The target was an ester cyclase from Actinomycetota.

Target sequence: MEAVTADDPRVLVRRLHAEAMGARDLDLLDRYFAPDFVSHNRPPELPPGLAGVKAFFQLFRDALPDVDVTVDQLLCEGEWVAVATTTRGTHTGAPLLGIPATGRRVEITGVDMIRVCDGRIVEHRGLTDTVGLLHQLS

Starting binder: DDDDDDKKIKSAMKLIQKVYKEIRRYLKKAHKKEKKNGDDGGNAKIIKSLLQRLDKIMRKPTFAFFFSFR

Computed backbone of the complex, before any changes:
Amino acid sequence: MEAVTADDPRVLVRRLHAEAMGARDLDLLDRYFAPDFVSHNRPPELPPGLAGVKAFFQLFRDALPDVDVTVDQLLCEGEWVAVATTTRGTHTGAPLLGIPATGRRVEITGVDMIRVCDGRIVEHRGLTDTVGLLHQLS
Amino acid sequence: DDDDDDKKIKSAMKLIQKVYKEIRRYLKKAHKKEKKNGDDGGNAKIIKSLLQRLDKIMRKPTFAFFFSFR
Repeated sequence: MEAVTADDPRVLVRRLHAEAMGARDLDLLDRYFAPDFVSHNRPPELPPGLAGVKAFFQLFRDALPDVDVTVDQLLCEGEWVAVATTTRGTHTGAPLLGIPATGRRVEITGVDMIRVCDGRIVEHRGLTDTVGLLHQLS
Repeated sequence: DDDDDDKKIKSAMKLIQKVYKEIRRYLKKAHKKEKKNGDDGGNAKIIKSLLQRLDKIMRKPTFAFFFSFR
């Protein structure tokens, strides 16, 4: 990575999380992703590419109307950004993990690796603490 | 139909393990590079923290059914 200011992938990833997860309009994500974007851990029920990312975020927003995301750690090495997040919300909306609204506050941790080329996200791998979430909803 | 659900869970677990291995491999490679270069301890500490979170997530098996939107 050459430029620390304008081309810093960390800035892109922070802005993505600030706007996409807190924004009302997921169409803002179009500005951050390459057309050929690939996620390697796409749920088979979701469409490929960016459409799948939007669907995934919409599921959490539907389940947790007050959803909020914190970036806990962020590392850029080469083209890759590794990011640790904590997603918080109250389960008052749509079903989550197949469980109807519980009224419980949840805290979901994860680690994602995001590759950035030419100012756009092209590739993703990530893991979410699903067992921890399930325990909070049970 | 139970056979279908079992296949979906097994396939999801394989994918999760593959993703874990790739992320862990990358972080370990980055860690070795930071050590060799004598880079600031800040990046090494961040990598260690990321590895710890990743490993903690994987000690509790995940189920593919949470990706089901049925």

Nothing was tested at the bench, so all structures and effects on binding here are a model's predictions.

The first candidate combined A30E, I57V, K60E and F66H, for a large predicted loss against the starting design, the initial reference. It could not be placed reliably on the target. Binder A30 had rested against target E77, while I57, K60 and F66 had covered parts of the target between G110 and V131. A glutamate beside E77 may have been repelled, but no change was tested alone.

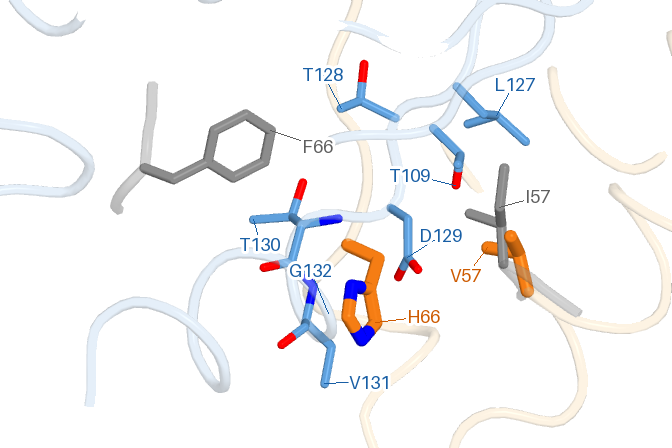
F66H and I57V, overlaid on the earlier pose near target L127 to G132, with old side chains gray, new ones orange and target residues blue. The close-ups each come from a single predicted structure, whose polar contacts are dashed; the description keeps to bonds found in a majority of the models.

I47E, in the binder's second helix, was predicted to be very damaging. The isoleucine had leaned on target L75, and the variant had no dependable binding position. A charged carboxylate was probably a poor partner for that greasy side chain.

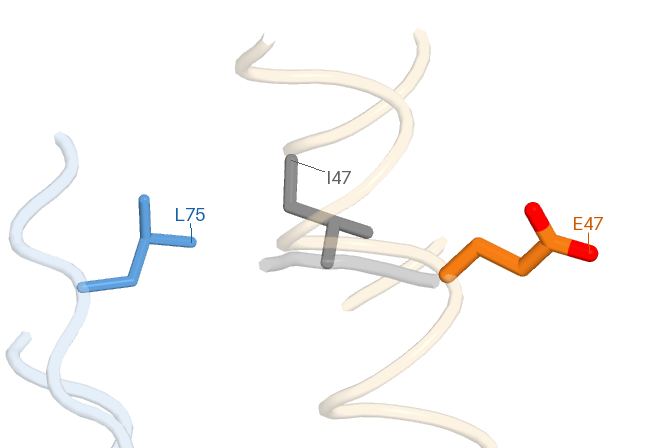
I47E beside target L75, overlaid on the earlier pose.

Next door, I46T gave a predicted loss. Binder I46 had also touched target L75, and the modelled arrangement again became uncertain. Threonine keeps the branched shape but is smaller and more polar, so it may have covered the leucine less well.

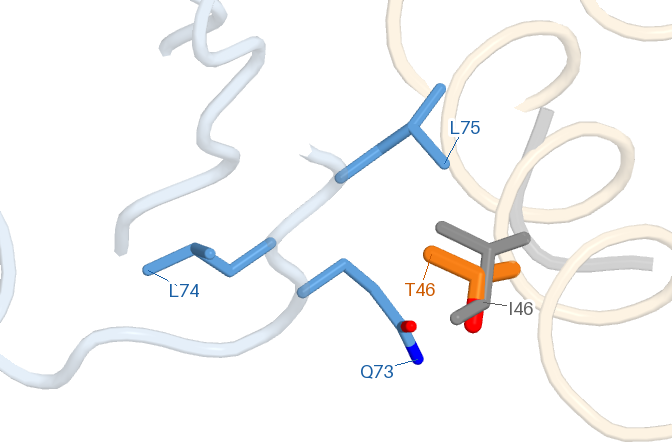
I46T with target Q73, L74 and L75.

K60Y was predicted to be tolerated, without displacing the reference. The lysine had lain against target V131, which the tyrosine only grazed, and binder L54 lost touch with target L127. Close contact with V131 from this position seemed dispensable.

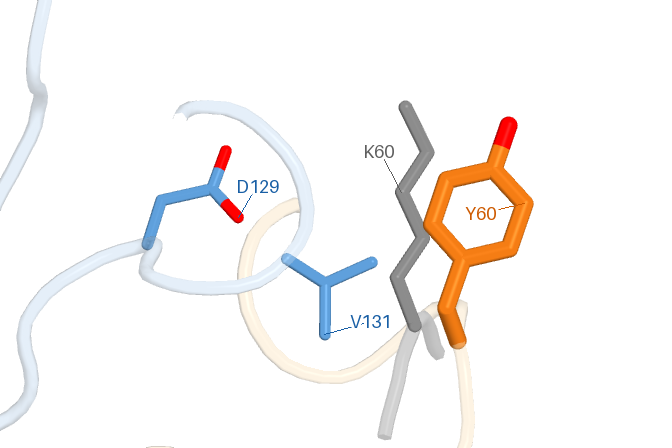
K60Y with target D129 and V131.

K56R brought a predicted gain and became the reference. Neither side chain touched the target consistently. Nearby, binder R59 formed a salt bridge with target D129, while binder I57 slipped off target L127. Any benefit was presumably indirect, perhaps a small shift in the second helix.

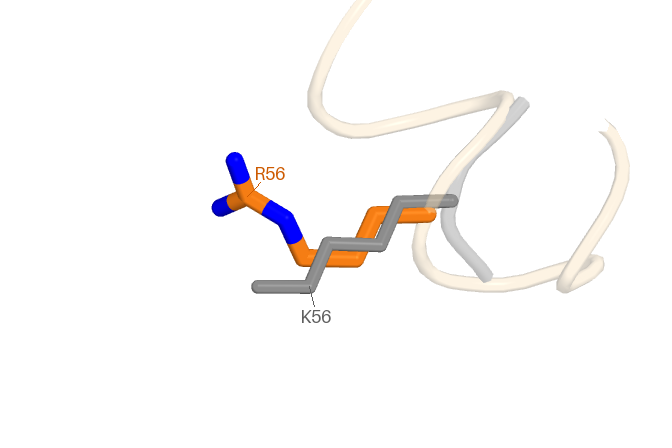
K56R, with no target residue close enough to draw.

Pairing S49Y with M58V was predicted to be neutral, and neither was kept. The tyrosine extended the serine's contact with target Q73 to D72 and A84, while the shorter valine scarcely reached target L127. Binder K60 replaced R59 as the salt-bridge partner of target D129. Gains and losses may have cancelled.

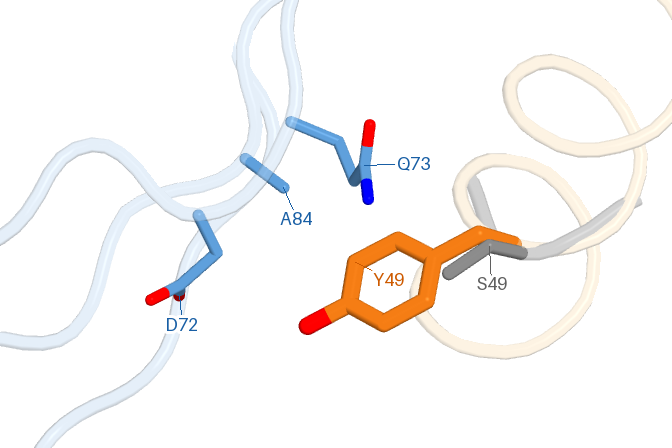
S49Y with target D72, Q73 and A84.

E22T, A30L, L50F and I57A together produced a large predicted loss. No convincing complex emerged. Binder E22 had paired with target R125, L50 had sat among target Q73, L75 and A84, and I57 had met target G110 and D129. Crowding at 50 or lost coverage at 22 and 57 were plausible, inseparable causes.

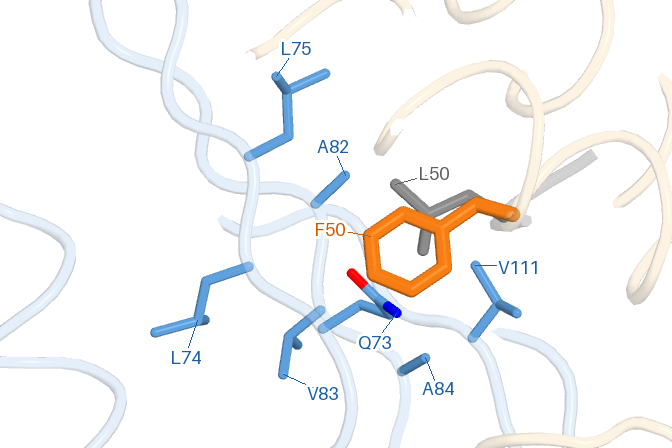
L50F among target Q73, L75, A82 and A84, overlaid on the earlier pose.

E22A alone was predicted to be severely damaging. This first-helix glutamate had both lain along target R125 and formed a salt bridge with it, and with alanine the binder's placement was unreliable. A methyl group may simply be too short to cover the arginine; this candidate could not separate length from charge.

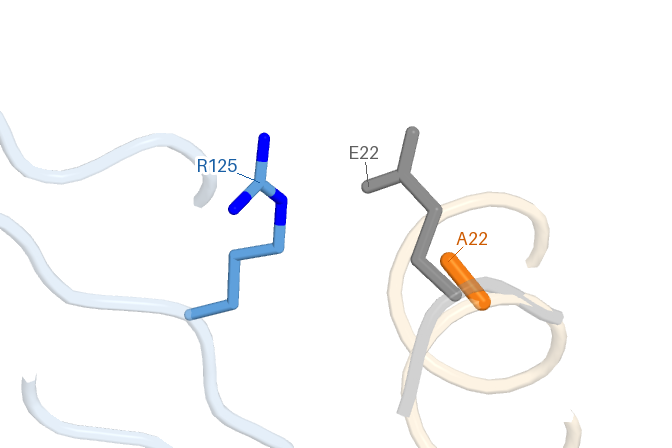
E22A beside target R125, overlaid on the earlier pose.

I46M with S49M led to a large predicted loss. In this reference both binder positions touched target Q73. Both methionines kept that contact, and M46 also reached target L74 and L75, though binder R59 lost its bridge to target D129. The broader contact did not explain the outcome.

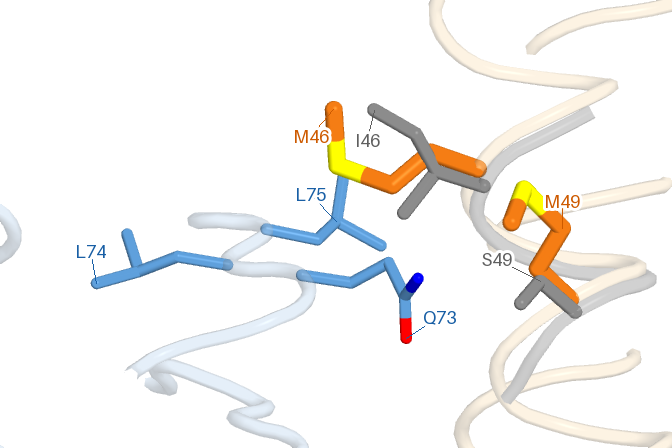
I46M and S49M with target Q73, L74 and L75.

E34Y with S49A was predicted to be advantageous, and both were carried forward. Binder E34 had made no lasting contact, whereas the tyrosine lay against target E77 and hydrogen-bonded to it. The alanine kept the serine's contact with target Q73, and binder L50 shifted from target L75 toward A82 and V83. Removing an acid near E77 could have helped, as could alanine's preference for helices.

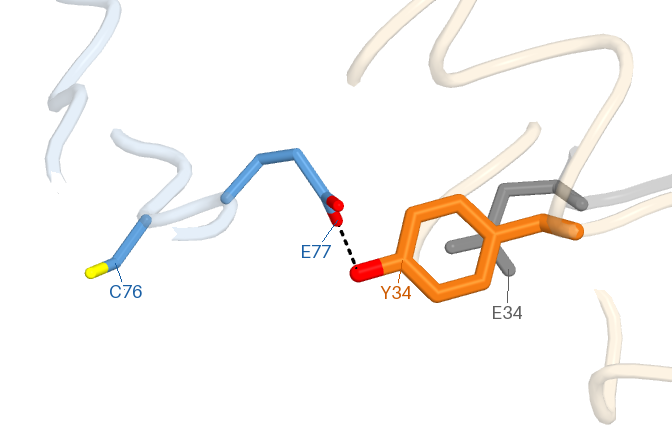
E34Y with target C76 and E77.

L15N, Y34F, P61Q and F67Y made a predicted gain, and this set became the reference. Phenylalanine gave up the hydrogen bond to target E77 but touched both E77 and L75, suggesting the hydroxyl was unnecessary. Binder N15 lost the leucine's contact with target N41, position 61 still only brushed target V131, and 67 stayed uninvolved. Binder Y26 gained a hydrogen bond to the backbone of target W80. No single change could be credited.

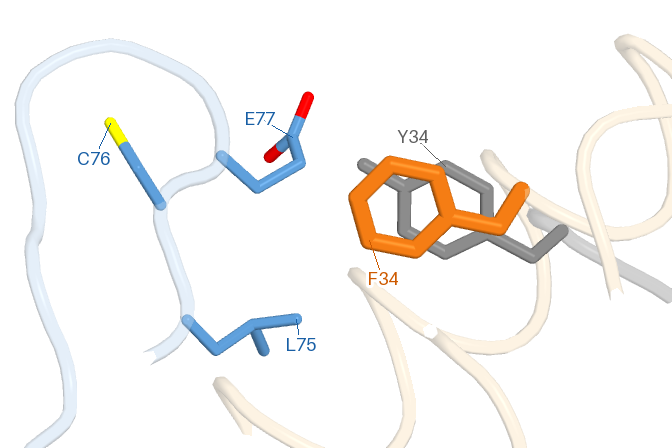
Y34F with target L75, C76 and E77.

I57Y was predicted to be damaging. The tyrosine kept the isoleucine's contacts with target G110 and D129, reached L127 and hydrogen-bonded to T109 and G110. However, binder Y20 and L54 both came away from target L127, and binder R53 lost its hydrogen bond to target T86. The bulky ring may have made room at its neighbours' expense.

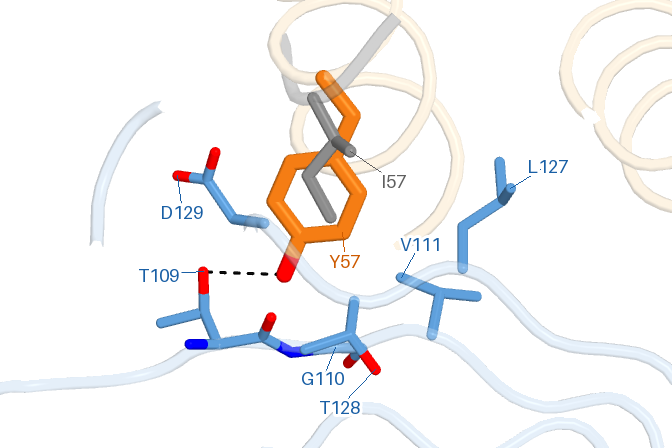
I57Y with target T109, G110, L127 and D129.

L50I was predicted to be tolerated and was not adopted. Isoleucine retained target Q73 and exchanged L75 and A84 for A82 and V111. This mostly nonpolar patch apparently accepted either shape of a medium-sized aliphatic residue.

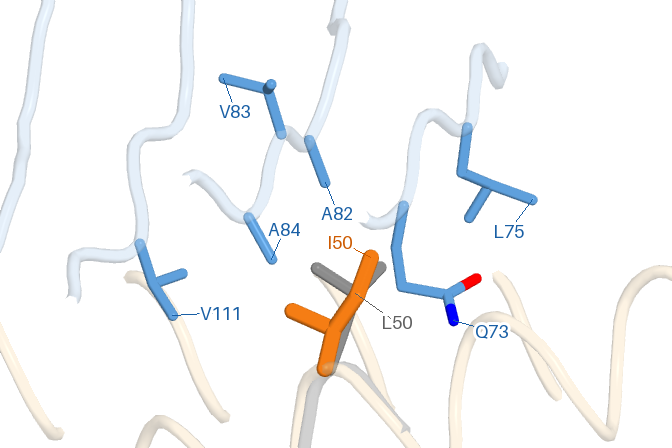
L50I with target Q73, L75, A82, A84 and V111.

The combination I16V, K33I, L50F and L54Q caused a large predicted loss. The model found no trustworthy placement. Binder I16 and L54 had both covered target L127, and binder K33 had formed a salt bridge with target E77. Weaker hydrophobic cover, the missing charge or the larger ring at 50 could each have contributed.

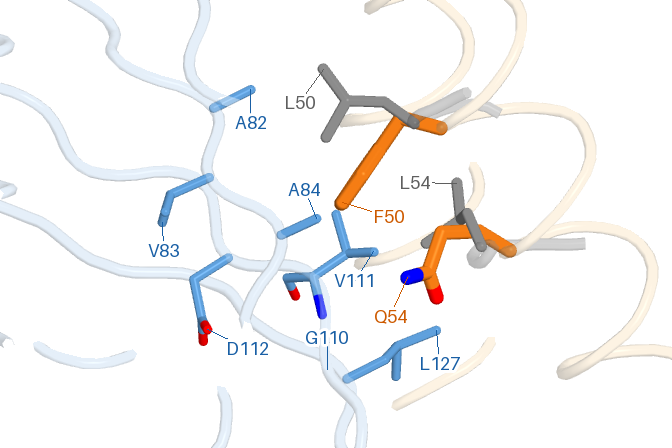
L50F and L54Q near target A82, A84, V111 and L127, overlaid on the earlier pose.

E22R, I23Q, A30E and R53I were jointly predicted to be very damaging. Here too the complex was uncertain. Binder R53 had bridged to target D72 and hydrogen-bonded to T86 and the T85 backbone, none of which an isoleucine side chain can do. Binder I23 had covered target M113, R125 and G126, and A30E again put an acid by target E77. The blame could not be divided.

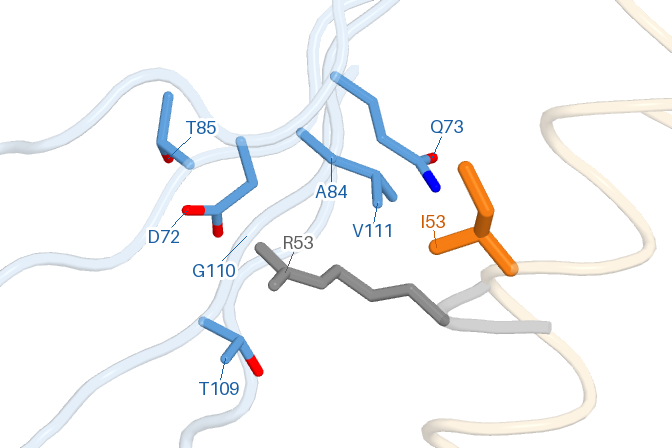
R53I with target D72, A84, T85, T109 and V111.

A large predicted loss followed Y20Q, I23A, Y26E and K60T. Binder Q20 still met target L127, but A23 hardly reached target M113 and R125. Binder E26 kept only target M113, losing the tyrosine's contacts and backbone hydrogen bonds with E77 and W80, and T60 dropped the salt bridge to target D129. Thinning the first helix's binding face was a likely contributor.

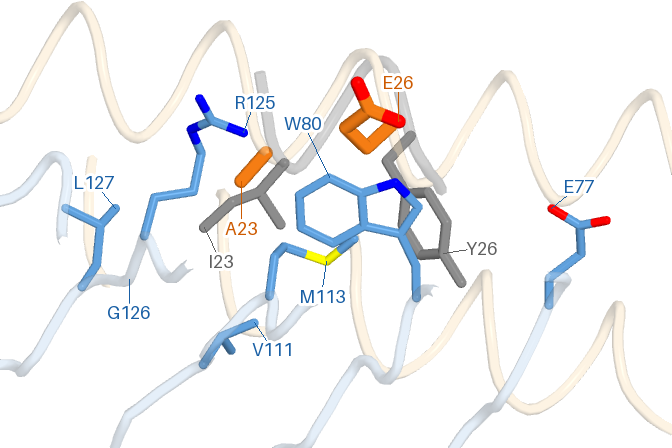
Y26E and I23A with target E77, W80, M113 and R125.

L50E with R53S was predicted to be severely damaging. The glutamate sat against target Q73, A82 and A84, bringing charge to a largely nonpolar spot. The serine only skimmed target T109 and V111, without the arginine's salt bridge or hydrogen bonds. Either change might have been enough.

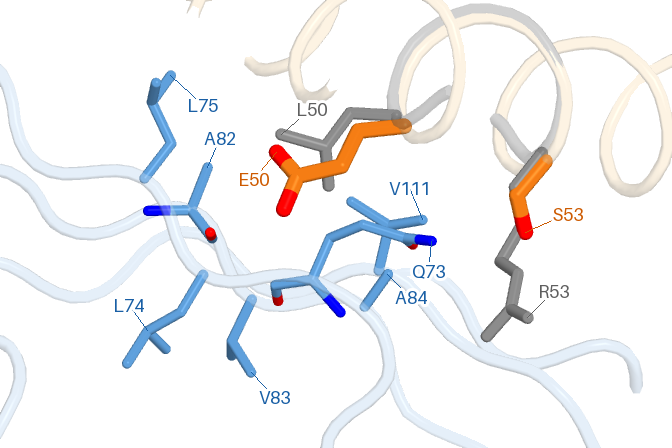
L50E and R53S with target Q73, A82, A84 and V111.

N15E was predicted to make no real difference, so the reference stayed. Neither residue held a steady contact, consistent with a permissive position, although binder I23 lost touch with target R125.

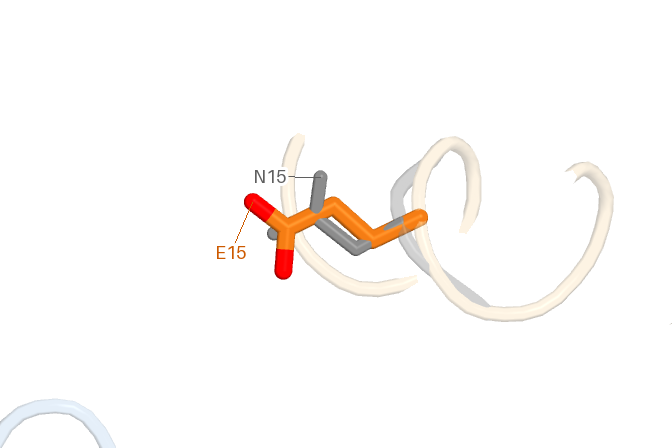
N15E, with no target residue close enough to draw.

E22K was predicted to be tolerated and was not kept. The glutamate had touched target R125 without a salt bridge in this reference, and lysine maintained the contact despite the like charges. Set beside E22A, this suggested that length mattered more than charge, although the two were tested in different backgrounds.

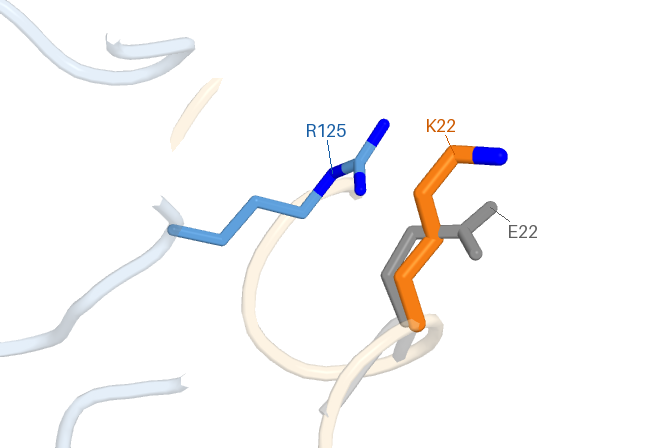
E22K beside target R125.

The best design carried L15N, E34F, S49A, K56R, P61Q and F67Y, a large predicted gain over the start, with a confidently modelled interface.

Final binder: DDDDDDKKIKSAMKNIQKVYKEIRRYLKKAHKKFKKNGDDGGNAKIIKALLQRLDRIMRKQTFAFFYSFR

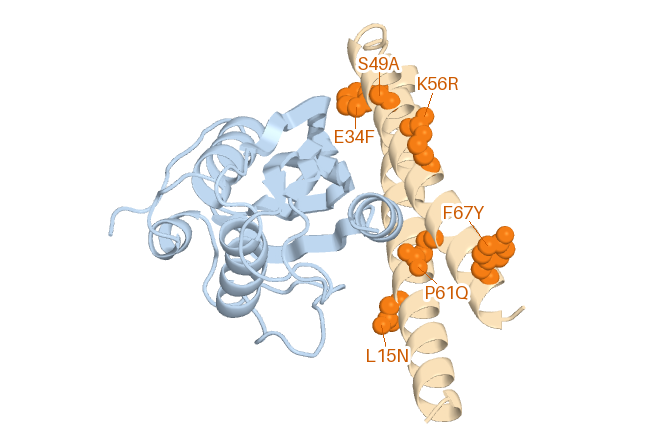
The final complex, with the target pale blue, the binder pale orange and side chains that differ from the start as orange spheres.

The predictions favored two helices lying across the target's strands with mostly hydrophobic contacts. On the first helix, that meant I16, V19 and Y20 over target L127, a long side chain at 22 beside target R125, and I23 and Y26 over target M113, with Y26 also hydrogen-bonding to the target backbone. Near target E77, they favored K33 and an aromatic residue at 34. On the second helix, they favored isoleucines at 46 and 47 against target L75, leucine or isoleucine at 50, R53 reaching target D72, L54 over target V111 and L127, and isoleucine at 57. Arginine was preferred at 56 without direct contact, while 15 and 60 were more forgiving.

The changes most clearly disfavored were polar or charged residues beside target L75, alanine at 22 and tyrosine at 57. An acid at 30, phenylalanine at 50 and replacements of I23, Y26 or R53 also looked worth avoiding, though those appeared only alongside other changes.